# An antibody Fv against a Moorella DUF2007 protein

Our target is a DUF2007 domain-containing protein from Moorella. Its binding site is largely helical, with neighbouring strands and loops and the C-terminal tail completing the surface.

Here is the target: MPDQWVTVAVRDWIEAQLIKGLLESSGFLVRLQAEPLGKVYGLTVSPMGMVLIQVPESLAEQARTLLAAEKGEETSGAG

And here is our starting antibody: VH: QVQLVQSGAEVKKPGASVKVSCKASGYTFTKYVMNWMRQAPGQGLEWMGWILPTNAYTTYADKFQGRVTFTLDTSISTAYMELSRLRSDDTAVYYCARAPTGGSRSFELDIWGQGTLVTVSS VL: DVVMTQSPLSLPVTLGQPASISCRSSQSILNIWGQTQLHWYLQKPGQSPQLLIYEVSNRFSGVPDRFSGSGSGTDFTLKISRVEAEDVGVYYCMQFKDGRITFGQGTKLEIK

This is the structural model for those sequences.
Amino acid sequence: MPDQWVTVAVRDWIEAQLIKGLLESSGFLVRLQAEPLGKVYGLTVSPMGMVLIQVPESLAEQARTLLAAEKGEETSGAG
Amino acid sequence: QVQLVQSGAEVKKPGASVKVSCKASGYTFTKYVMNWMRQAPGQGLEWMGWILPTNAYTTYADKFQGRVTFTLDTSISTAYMELSRLRSDDTAVYYCARAPTGGSRSFELDIWGQGTLVTVSS
Amino acid sequence: DVVMTQSPLSLPVTLGQPASISCRSSQSILNIWGQTQLHWYLQKPGQSPQLLIYEVSNRFSGVPDRFSGSGSGTDFTLKISRVEAEDVGVYYCMQFKDGRITFGQGTKLEIK
Repeated sequence: MPDQWVTVAVRDWIEAQLIKGLLESSGFLVRLQAEPLGKVYGLTVSPMGMVLIQVPESLAEQARTLLAAEKGEETSGAG
Repeated sequence: QVQLVQSGAEVKKPGASVKVSCKASGYTFTKYVMNWMRQAPGQGLEWMGWILPTNAYTTYADKFQGRVTFTLDTSISTAYMELSRLRSDDTAVYYCARAPTGGSRSFELDIWGQGTLVTVSS
Repeated sequence: DVVMTQSPLSLPVTLGQPASISCRSSQSILNIWGQTQLHWYLQKPGQSPQLLIYEVSNRFSGVPDRFSGSGSGTDFTLKISRVEAEDVGVYYCMQFKDGRITFGQGTKLEIK
């Protein structure tokens, strides 16, 4: 069965790319999807749209746990 | 005025670690991502990774994964980069530089620290 | 990872003459919003890098209008319409996509 993409976070444009980088460095497959509602293109009003950060459903709990964890110590498994 | 001030030059032996500081002033520390780069003598710029000050999320370039750690002390608007198991080819000038986050359209490195020379020799 | 390749690596130029620097990415750096996060930096001798151009073609504050950027897809160009002595240094392109940064190798501009 193909794994479904599920949203694990919603962030603005730049932060979504940063979170993608974070998750991918930890081995996740990541897809960014612009939120369809609330977008405004080509007008004087900047888009206030958010970005859906998605991973395969089988990895979603792990991804959410990573994003909830506090960081800043060398004791992480990054070594 | 907006600036990033780095700690002074260091001389290290192979196998040691070095910790470089980068103190920010003149702006809201949490609105910018701190990036670290290095530049070996006569060589180009090499990105090492970034740290997000709001939650200490990090991404390290693959080359440095496992040897580099970024940390913060937000109470004094200071970022730190620690590189372990130093080798002679880690001799370089290390730079911090900020990039905007939150609401920003672009991720450019608009302010750079002055650089910190780390020399690794036996 | 995305590889950024600059050409030429060494660029001797006569004062007052134009200069052009190429930067190519190994894959498209266009993001899902149709943006290209391609930036140019100058590192003058003995100094930290400084931002010149952001997002392909936008001059950063205080950058003279003799500097211009262009390009799309995988091919990008920085142009200096008339080189001045203060333009000496190493020029780097930089990409940002998917939370990662890659620099080109640098182009050393010298006055001949």

Every structure and outcome we discuss is computed, and none comes from an experiment. Numbering runs sequentially along each chain. Antibody residues are marked heavy-chain or light-chain, and unmarked residues belong to the target. Each round is compared with the parent sequence, the best design so far.

## Round 1: CDR-H2 and CDR-H3

Consider phenylalanine in place of heavy-chain Leu52 and alanine in place of heavy-chain Ser106. Predicted affinity is sharply lowered. The leucine only grazes the target's Glu15 and Leu18, and the serine Ile14. The variant cannot be placed reliably, and such faint contacts do not explain the loss.

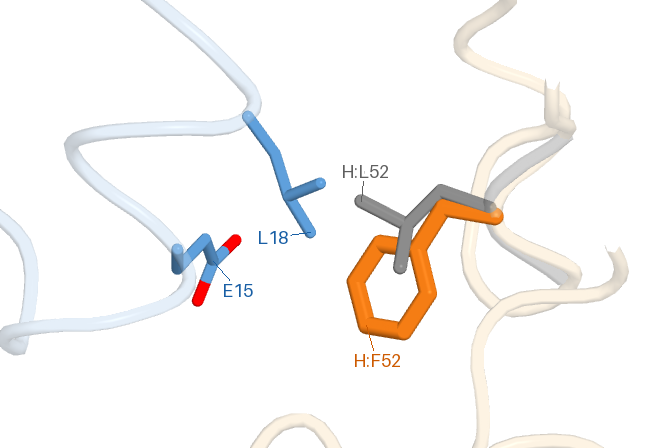
Phenylalanine (orange) in place of heavy-chain Leu52 (gray), overlaid on the parent's pose beside target Glu15 and Leu18 (blue). Here and below, any dashes link polar atoms that lie close in one sampled model; the text counts only contacts that most of the models share.

## Round 2: CDR-H2, CDR-H3 and CDR-L3

With glycine in place of heavy-chain Ala56, asparagine in place of heavy-chain Gly103 and serine in place of light-chain Gly99, the antibody is predicted to bind far worse. The alanine brushes Gly72, while the original glycines hydrogen-bond through their backbones to Asp12 and Gln17, respectively. No dependable pose emerges. Added side chains may disturb those loops.

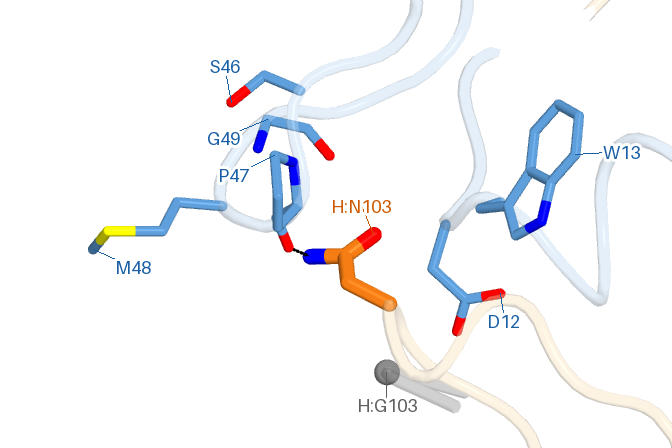
Asparagine in place of heavy-chain Gly103, with target Asp12, Trp13 and Met48.

## Round 3: CDR-H3, CDR-L1 and CDR-L3

Given glycine in place of heavy-chain Arg105, phenylalanine in place of light-chain Trp33 and serine in place of light-chain Gly99, predicted binding drops steeply. In the parent, the arginine skims Trp13 and Ile14, and the tryptophan rests against Trp13, Gln17 and Val51. The new arrangement is uncertain, and we cannot apportion blame.

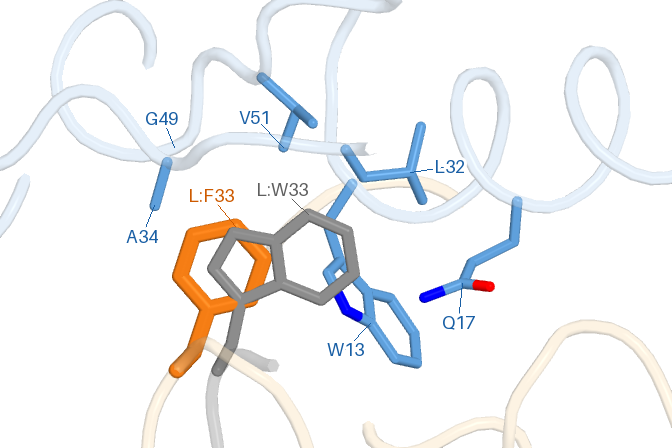
Phenylalanine in place of light-chain Trp33, with target Trp13, Gln17 and Val51.

## Round 4: CDR-H2 and CDR-H3

With heavy-chain phenylalanine in place of Trp50, leucine in place of heavy-chain Ala56 and arginine in place of heavy-chain Gly103, the modelled interface is much less stable. The tryptophan covers Leu18, so a smaller ring might expose that hydrophobic patch, while arginine might crowd the loop near Asp12. Without a trustworthy pose, both remain guesses.

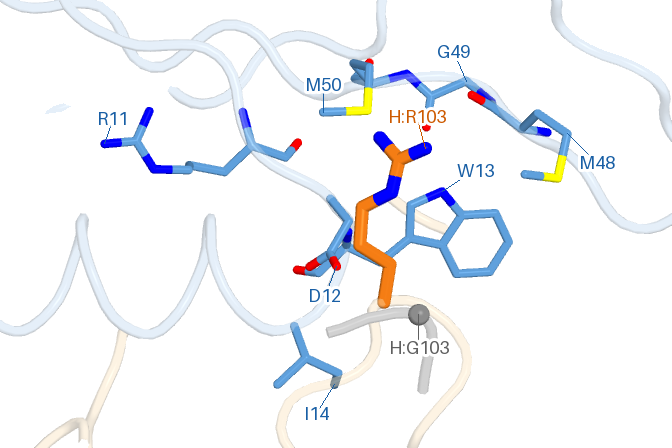
Arginine in place of heavy-chain Gly103, overlaid on the parent's pose near target Arg11, Asp12 and Trp13.

## Round 5: CDR-H2, CDR-L1 and CDR-L3

Phenylalanine in place of heavy-chain Tyr57, tyrosine in place of light-chain Trp33 and serine in place of light-chain Gly99 seem to diminish predicted affinity greatly. The original tyrosine lies against Ile19, Leu22, Leu67 and Lys71, and hydrogen-bonds to the Leu67 backbone. Phenylalanine lacks the necessary hydroxyl, although the variant's contacts are unresolved.

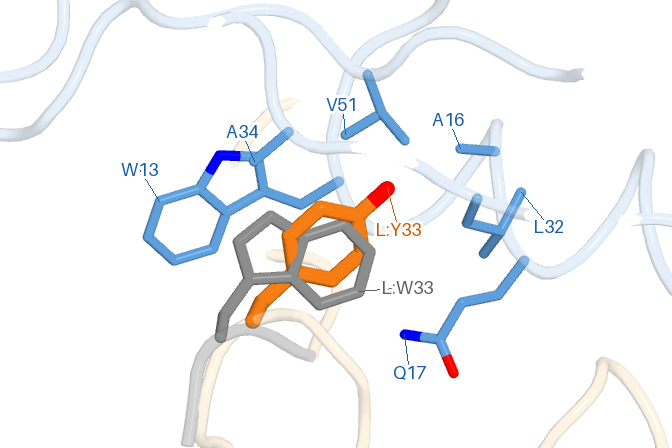
Tyrosine in place of light-chain Trp33, overlaid on the parent's pose near target Trp13, Gln17 and Val51.

## Round 6: CDR-H3, CDR-L1 and CDR-L3

Now take methionine in place of heavy-chain Ser106, tyrosine in place of light-chain Trp33 and arginine in place of light-chain Gly99. Computed affinity is greatly lowered, and no convincing pose appears. The glycine sits backbone to backbone with Gln17, an approach that may leave little room for any side chain.

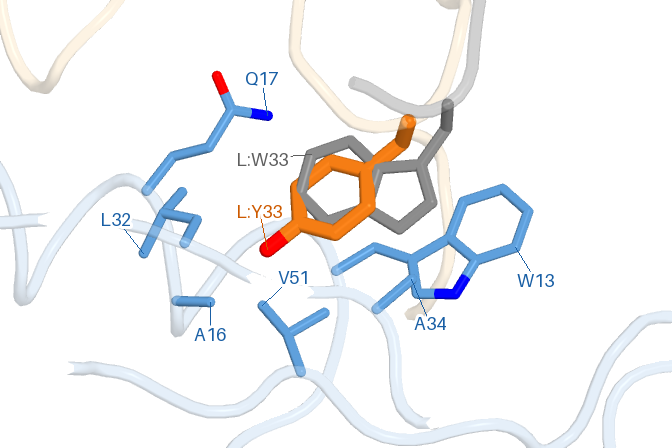
Tyrosine in place of light-chain Trp33, superimposed on the parent's pose with target Trp13, Ala34 and Val51.

## Round 7: CDR-L1 and CDR-L3

With aspartate in place of light-chain Asn31 and serine in place of light-chain Gly99, the antibody is expected to bind worse. Both original residues meet Gln17, the asparagine only lightly, and the variant has no reliable placement. Every replacement of this glycine so far accompanies a loss, though never alone. Our parent sequence is still the starting design.

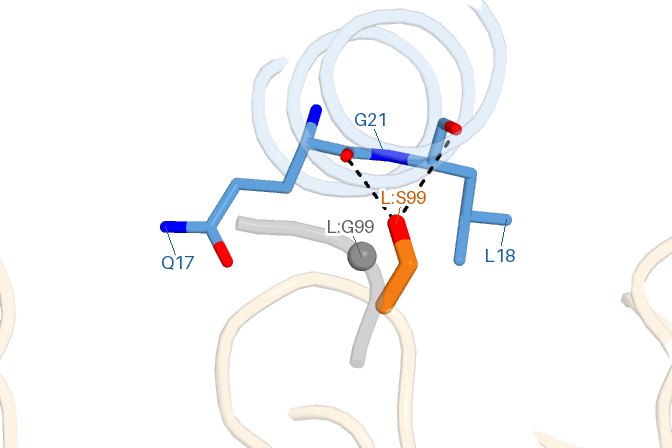
Serine in place of light-chain Gly99, with target Gln17, Leu18 and Gly21.

## Round 8: CDR-H2

Given lysine in place of heavy-chain Thr54, arginine in place of heavy-chain Asn55 and glycine in place of heavy-chain Ala56, predicted binding rises. All three mutations carry forward.

Where asparagine hardly reaches Lys71, arginine lies against Glu15 and forms a salt bridge, despite the nearby positive charge of Arg11. The lysine, like the threonine, finds no lasting partner here, and the glycine brushes Glu70 and Lys71 instead of Gly72. Meanwhile, heavy-chain Gly103 loses its backbone hydrogen bond to Asp12, and heavy-chain Ser104 gains one to Trp13. Charge pairing plausibly helps, but the mutations share the credit.

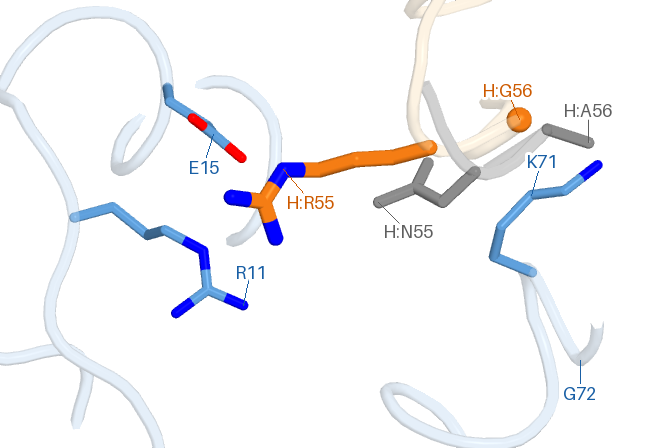
Arginine in place of heavy-chain Asn55 and glycine in place of heavy-chain Ala56, with target Arg11, Glu15, Lys71 and Gly72.

## Round 9: CDR-L1

With histidine in place of light-chain Asn31 and phenylalanine in place of light-chain Trp33, the modelled interface is more stable. Both join the parent sequence.

Histidine turns a glancing contact into a hydrogen bond with Gln17, and nestles against that residue and Trp13. Phenylalanine keeps Trp13 and Val51 but exchanges Gln17 for Ala34 and Gly49. Light-chain Ile32 also reaches Val51, and light-chain Gln37 reaches Trp13. Two smaller rings may cover this surface better than one large one. Notice that round 3 has the same phenylalanine in different company.

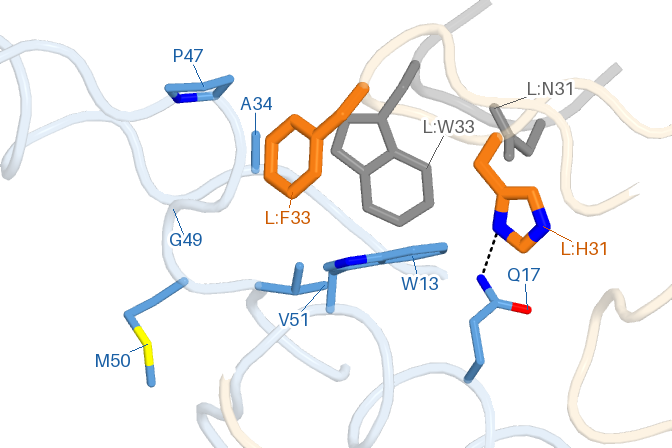
Phenylalanine in place of light-chain Trp33 and histidine in place of light-chain Asn31, with target Trp13, Gln17, Ala34 and Val51.

## Round 10: CDR-H2, CDR-H3 and CDR-L1

Phenylalanine in place of heavy-chain Tyr57, glycine in place of heavy-chain Arg105 and isoleucine in place of light-chain Gln35 appear to diminish computed affinity. Phenylalanine touches Ile19, Leu22 and Leu67 but forfeits the hydrogen bond. Glycine gives up arginine's contact with Met48, and heavy-chain Ser104 loses its bond to Trp13. Isoleucine retains Trp13 and Met48, making the heavy-chain mutations likelier causes.

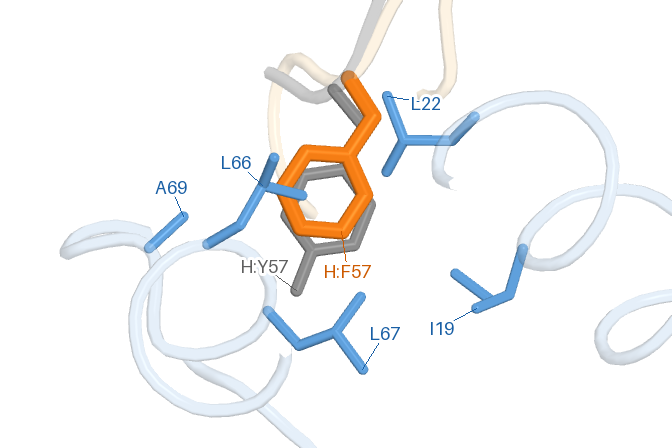
Phenylalanine in place of heavy-chain Tyr57, with target Ile19, Leu22 and Leu67.

## Round 11: CDR-L1 and CDR-L3

Consider leucine in place of light-chain Phe33 and histidine in place of light-chain Phe96. Predicted affinity is lowered substantially. Leucine keeps most of the ring's partners, though light-chain Ile32 loses Val51. Histidine holds Gln17 but releases Leu18, suggesting that a polar ring suits this hydrophobic spot poorly.

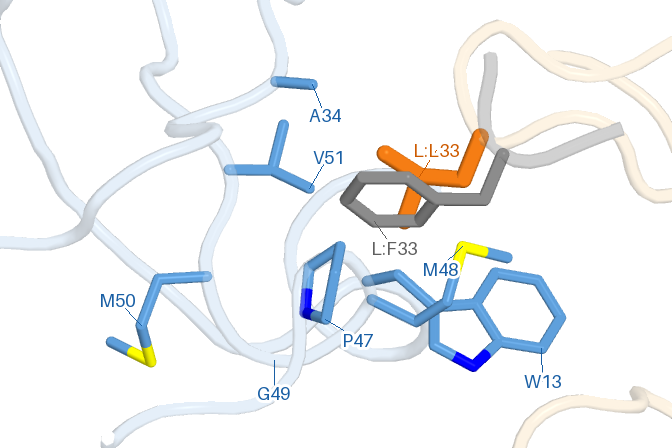
Leucine in place of light-chain Phe33, with target Trp13, Ala34, Met48 and Val51.

## Round 12: CDR-H3 and CDR-L1

With valine in place of heavy-chain Ser104, phenylalanine in place of light-chain Ile32 and tyrosine in place of light-chain Phe33, the antibody is predicted to bind about the same. The parent sequence stays.

Valine trades the backbone bond to Trp13 for contact with Ile14. Phenylalanine adds Gln33 and Ala34, while tyrosine leaves Trp13 and hydrogen-bonds to the Met50 backbone. Elsewhere, heavy-chain Lys54 pairs with Glu74, and light-chain His31 loses its packing against Gln17. Gains and losses may cancel.

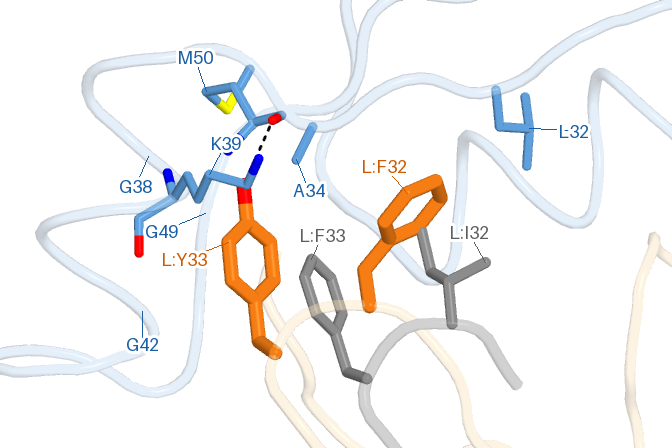
Tyrosine in place of light-chain Phe33 and phenylalanine in place of light-chain Ile32, with target Leu32, Ala34, Lys39 and Met50.

## Round 13: CDR-H3 and CDR-L3

Given glutamine in place of heavy-chain Ser104 and threonine in place of light-chain Phe96, predicted binding drops sharply. The serine's backbone bonds to Trp13, and the phenylalanine spans Gln17 and Leu18. Threonine is probably too short to do likewise, but the pose is too uncertain to tell.

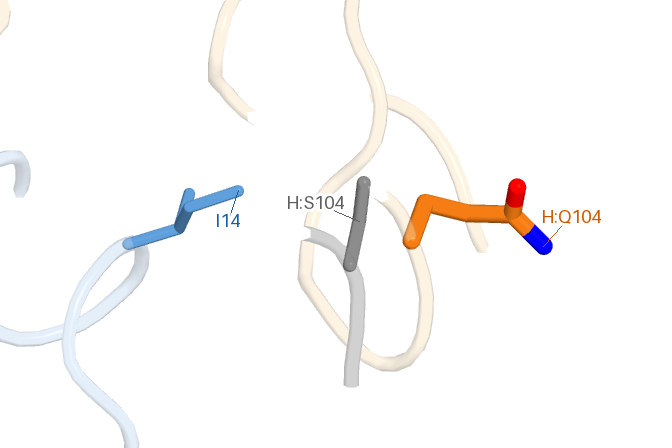
Glutamine in place of heavy-chain Ser104, overlaid on the parent's pose beside target Ile14.

## Round 14: CDR-H2, CDR-H3 and CDR-L3

With glutamate in place of heavy-chain Thr58, tyrosine in place of heavy-chain Gly103 and tyrosine in place of light-chain Phe96, the modelled interface is far less stable. Glutamate grazes Leu22 as threonine does. The heavy-chain tyrosine loses glycine's faint touch on Asp12, while the light-chain tyrosine keeps both partners and adds a hydrogen bond to the Leu18 backbone. These contacts leave so large a loss unexplained.

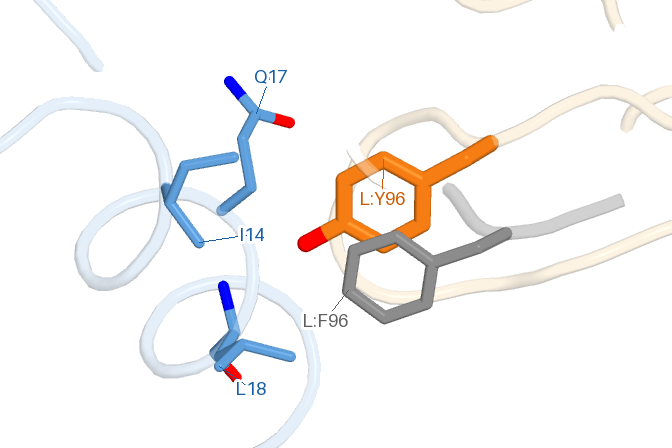
Tyrosine in place of light-chain Phe96, with target Ile14, Gln17 and Leu18.

## Round 15: CDR-H2, CDR-L1 and CDR-L3

Asparagine in place of heavy-chain Lys54, valine in place of light-chain Phe33 and alanine in place of light-chain Asp98 seem to diminish predicted affinity severely. The lysine's salt bridge to Glu15, present in this model of the parent, disappears, as does the aspartate's to Lys20. Valine retains only Trp13. Lost charge pairing and thinner packing could both contribute.

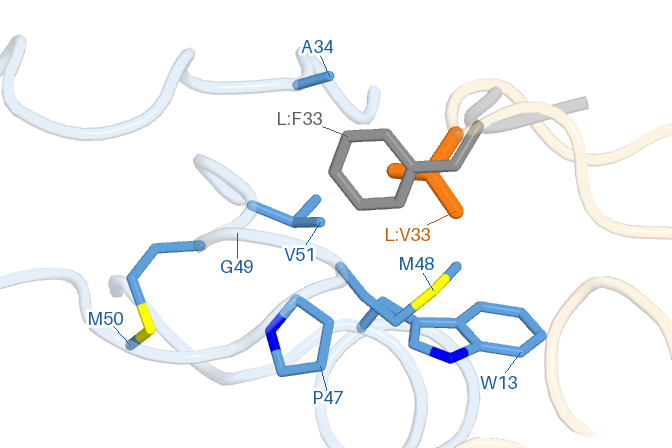
Valine in place of light-chain Phe33, with target Trp13, Ala34, Gly49 and Val51.

## Round 16: CDR-H3 and CDR-L1

Consider serine in place of heavy-chain Thr101, threonine in place of heavy-chain Ser106 and tyrosine in place of light-chain Phe33. Predicted affinity is raised, and all three carry forward.

Both heavy-chain positions remain in light contact around Ile14. Tyrosine leaves Trp13, adds Met48 and Met50, and hydrogen-bonds to the backbones of Glu35 and Met50. Heavy-chain Gly103 regains its bond to Asp12, although light-chain Gln35 loses its packing. The hydroxyl plausibly anchors the ring, yet tyrosine brings no net gain in round 12, so its benefit may depend on context.

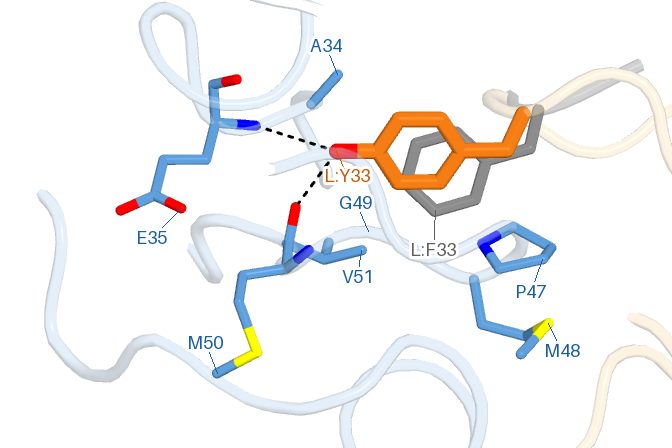
Tyrosine in place of light-chain Phe33, with target Ala34, Glu35, Met48 and Met50.

## Round 17: CDR-L1 and CDR-L3

With asparagine in place of light-chain His31, phenylalanine in place of light-chain Tyr33 and alanine in place of light-chain Gly99, the antibody is expected to bind far worse. The pose shifts. Asparagine and alanine both lose their predecessors' hydrogen bonding to Gln17, with alanine leaning on Leu18 instead. Phenylalanine settles against Trp13, Gln17 and Val51 without tyrosine's backbone anchors. Any of these losses may contribute.

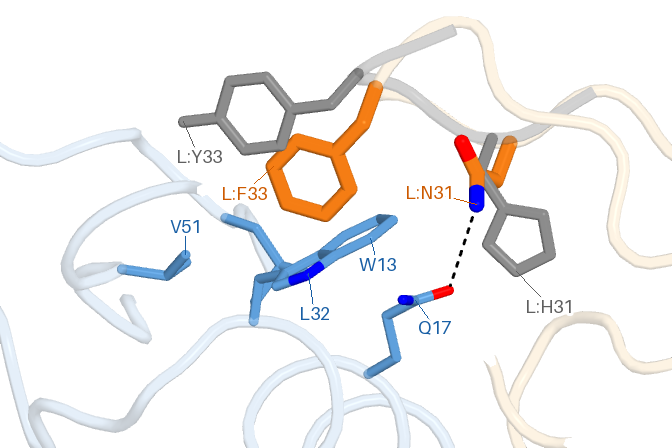
Phenylalanine in place of light-chain Tyr33 and asparagine in place of light-chain His31, with the parent overlaid on the new pose near target Trp13, Gln17 and Val51.

## What this target wants

Our best design comes from round 16 and is predicted to bind far better than the start: VH: QVQLVQSGAEVKKPGASVKVSCKASGYTFTKYVMNWMRQAPGQGLEWMGWILPKRGYTTYADKFQGRVTFTLDTSISTAYMELSRLRSDDTAVYYCARAPSGGSRTFELDIWGQGTLVTVSS VL: DVVMTQSPLSLPVTLGQPASISCRSSQSILHIYGQTQLHWYLQKPGQSPQLLIYEVSNRFSGVPDRFSGSGSGTDFTLKISRVEAEDVGVYYCMQFKDGRITFGQGTKLEIK

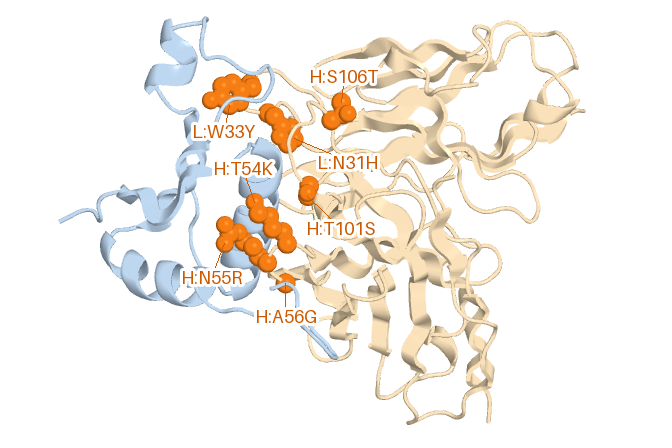
The final complex, with the target pale blue, the antibody pale orange and side chains that differ from the start as orange spheres.

The predictions favor aromatic cover for the target's hydrophobic helical face. Heavy-chain Trp50, heavy-chain Phe107 and light-chain Phe96 gather around Leu18, while heavy-chain Tyr57 covers Ile19 and Leu22 and bonds to the Leu67 backbone. Alongside, they favor rings that can hydrogen-bond: light-chain His31 at Gln17, and light-chain Tyr33 at the Glu35 and Met50 backbones.

Complementary charges flank this core, with heavy-chain Arg55 facing Glu15 and light-chain Asp98 facing Lys20. The heavy-chain framework also meets the tail around Glu74, though no mutation tests those framework positions.

Because mutations always come in groups, the cautions are inferences. The predictions favor keeping glycine at light-chain 99 and heavy-chain 103, where the backbone makes the contact, and phenylalanine at light-chain 96. They argue against an aliphatic side chain at light-chain 33, removing the hydroxyl of heavy-chain Tyr57, or giving up the salt bridges.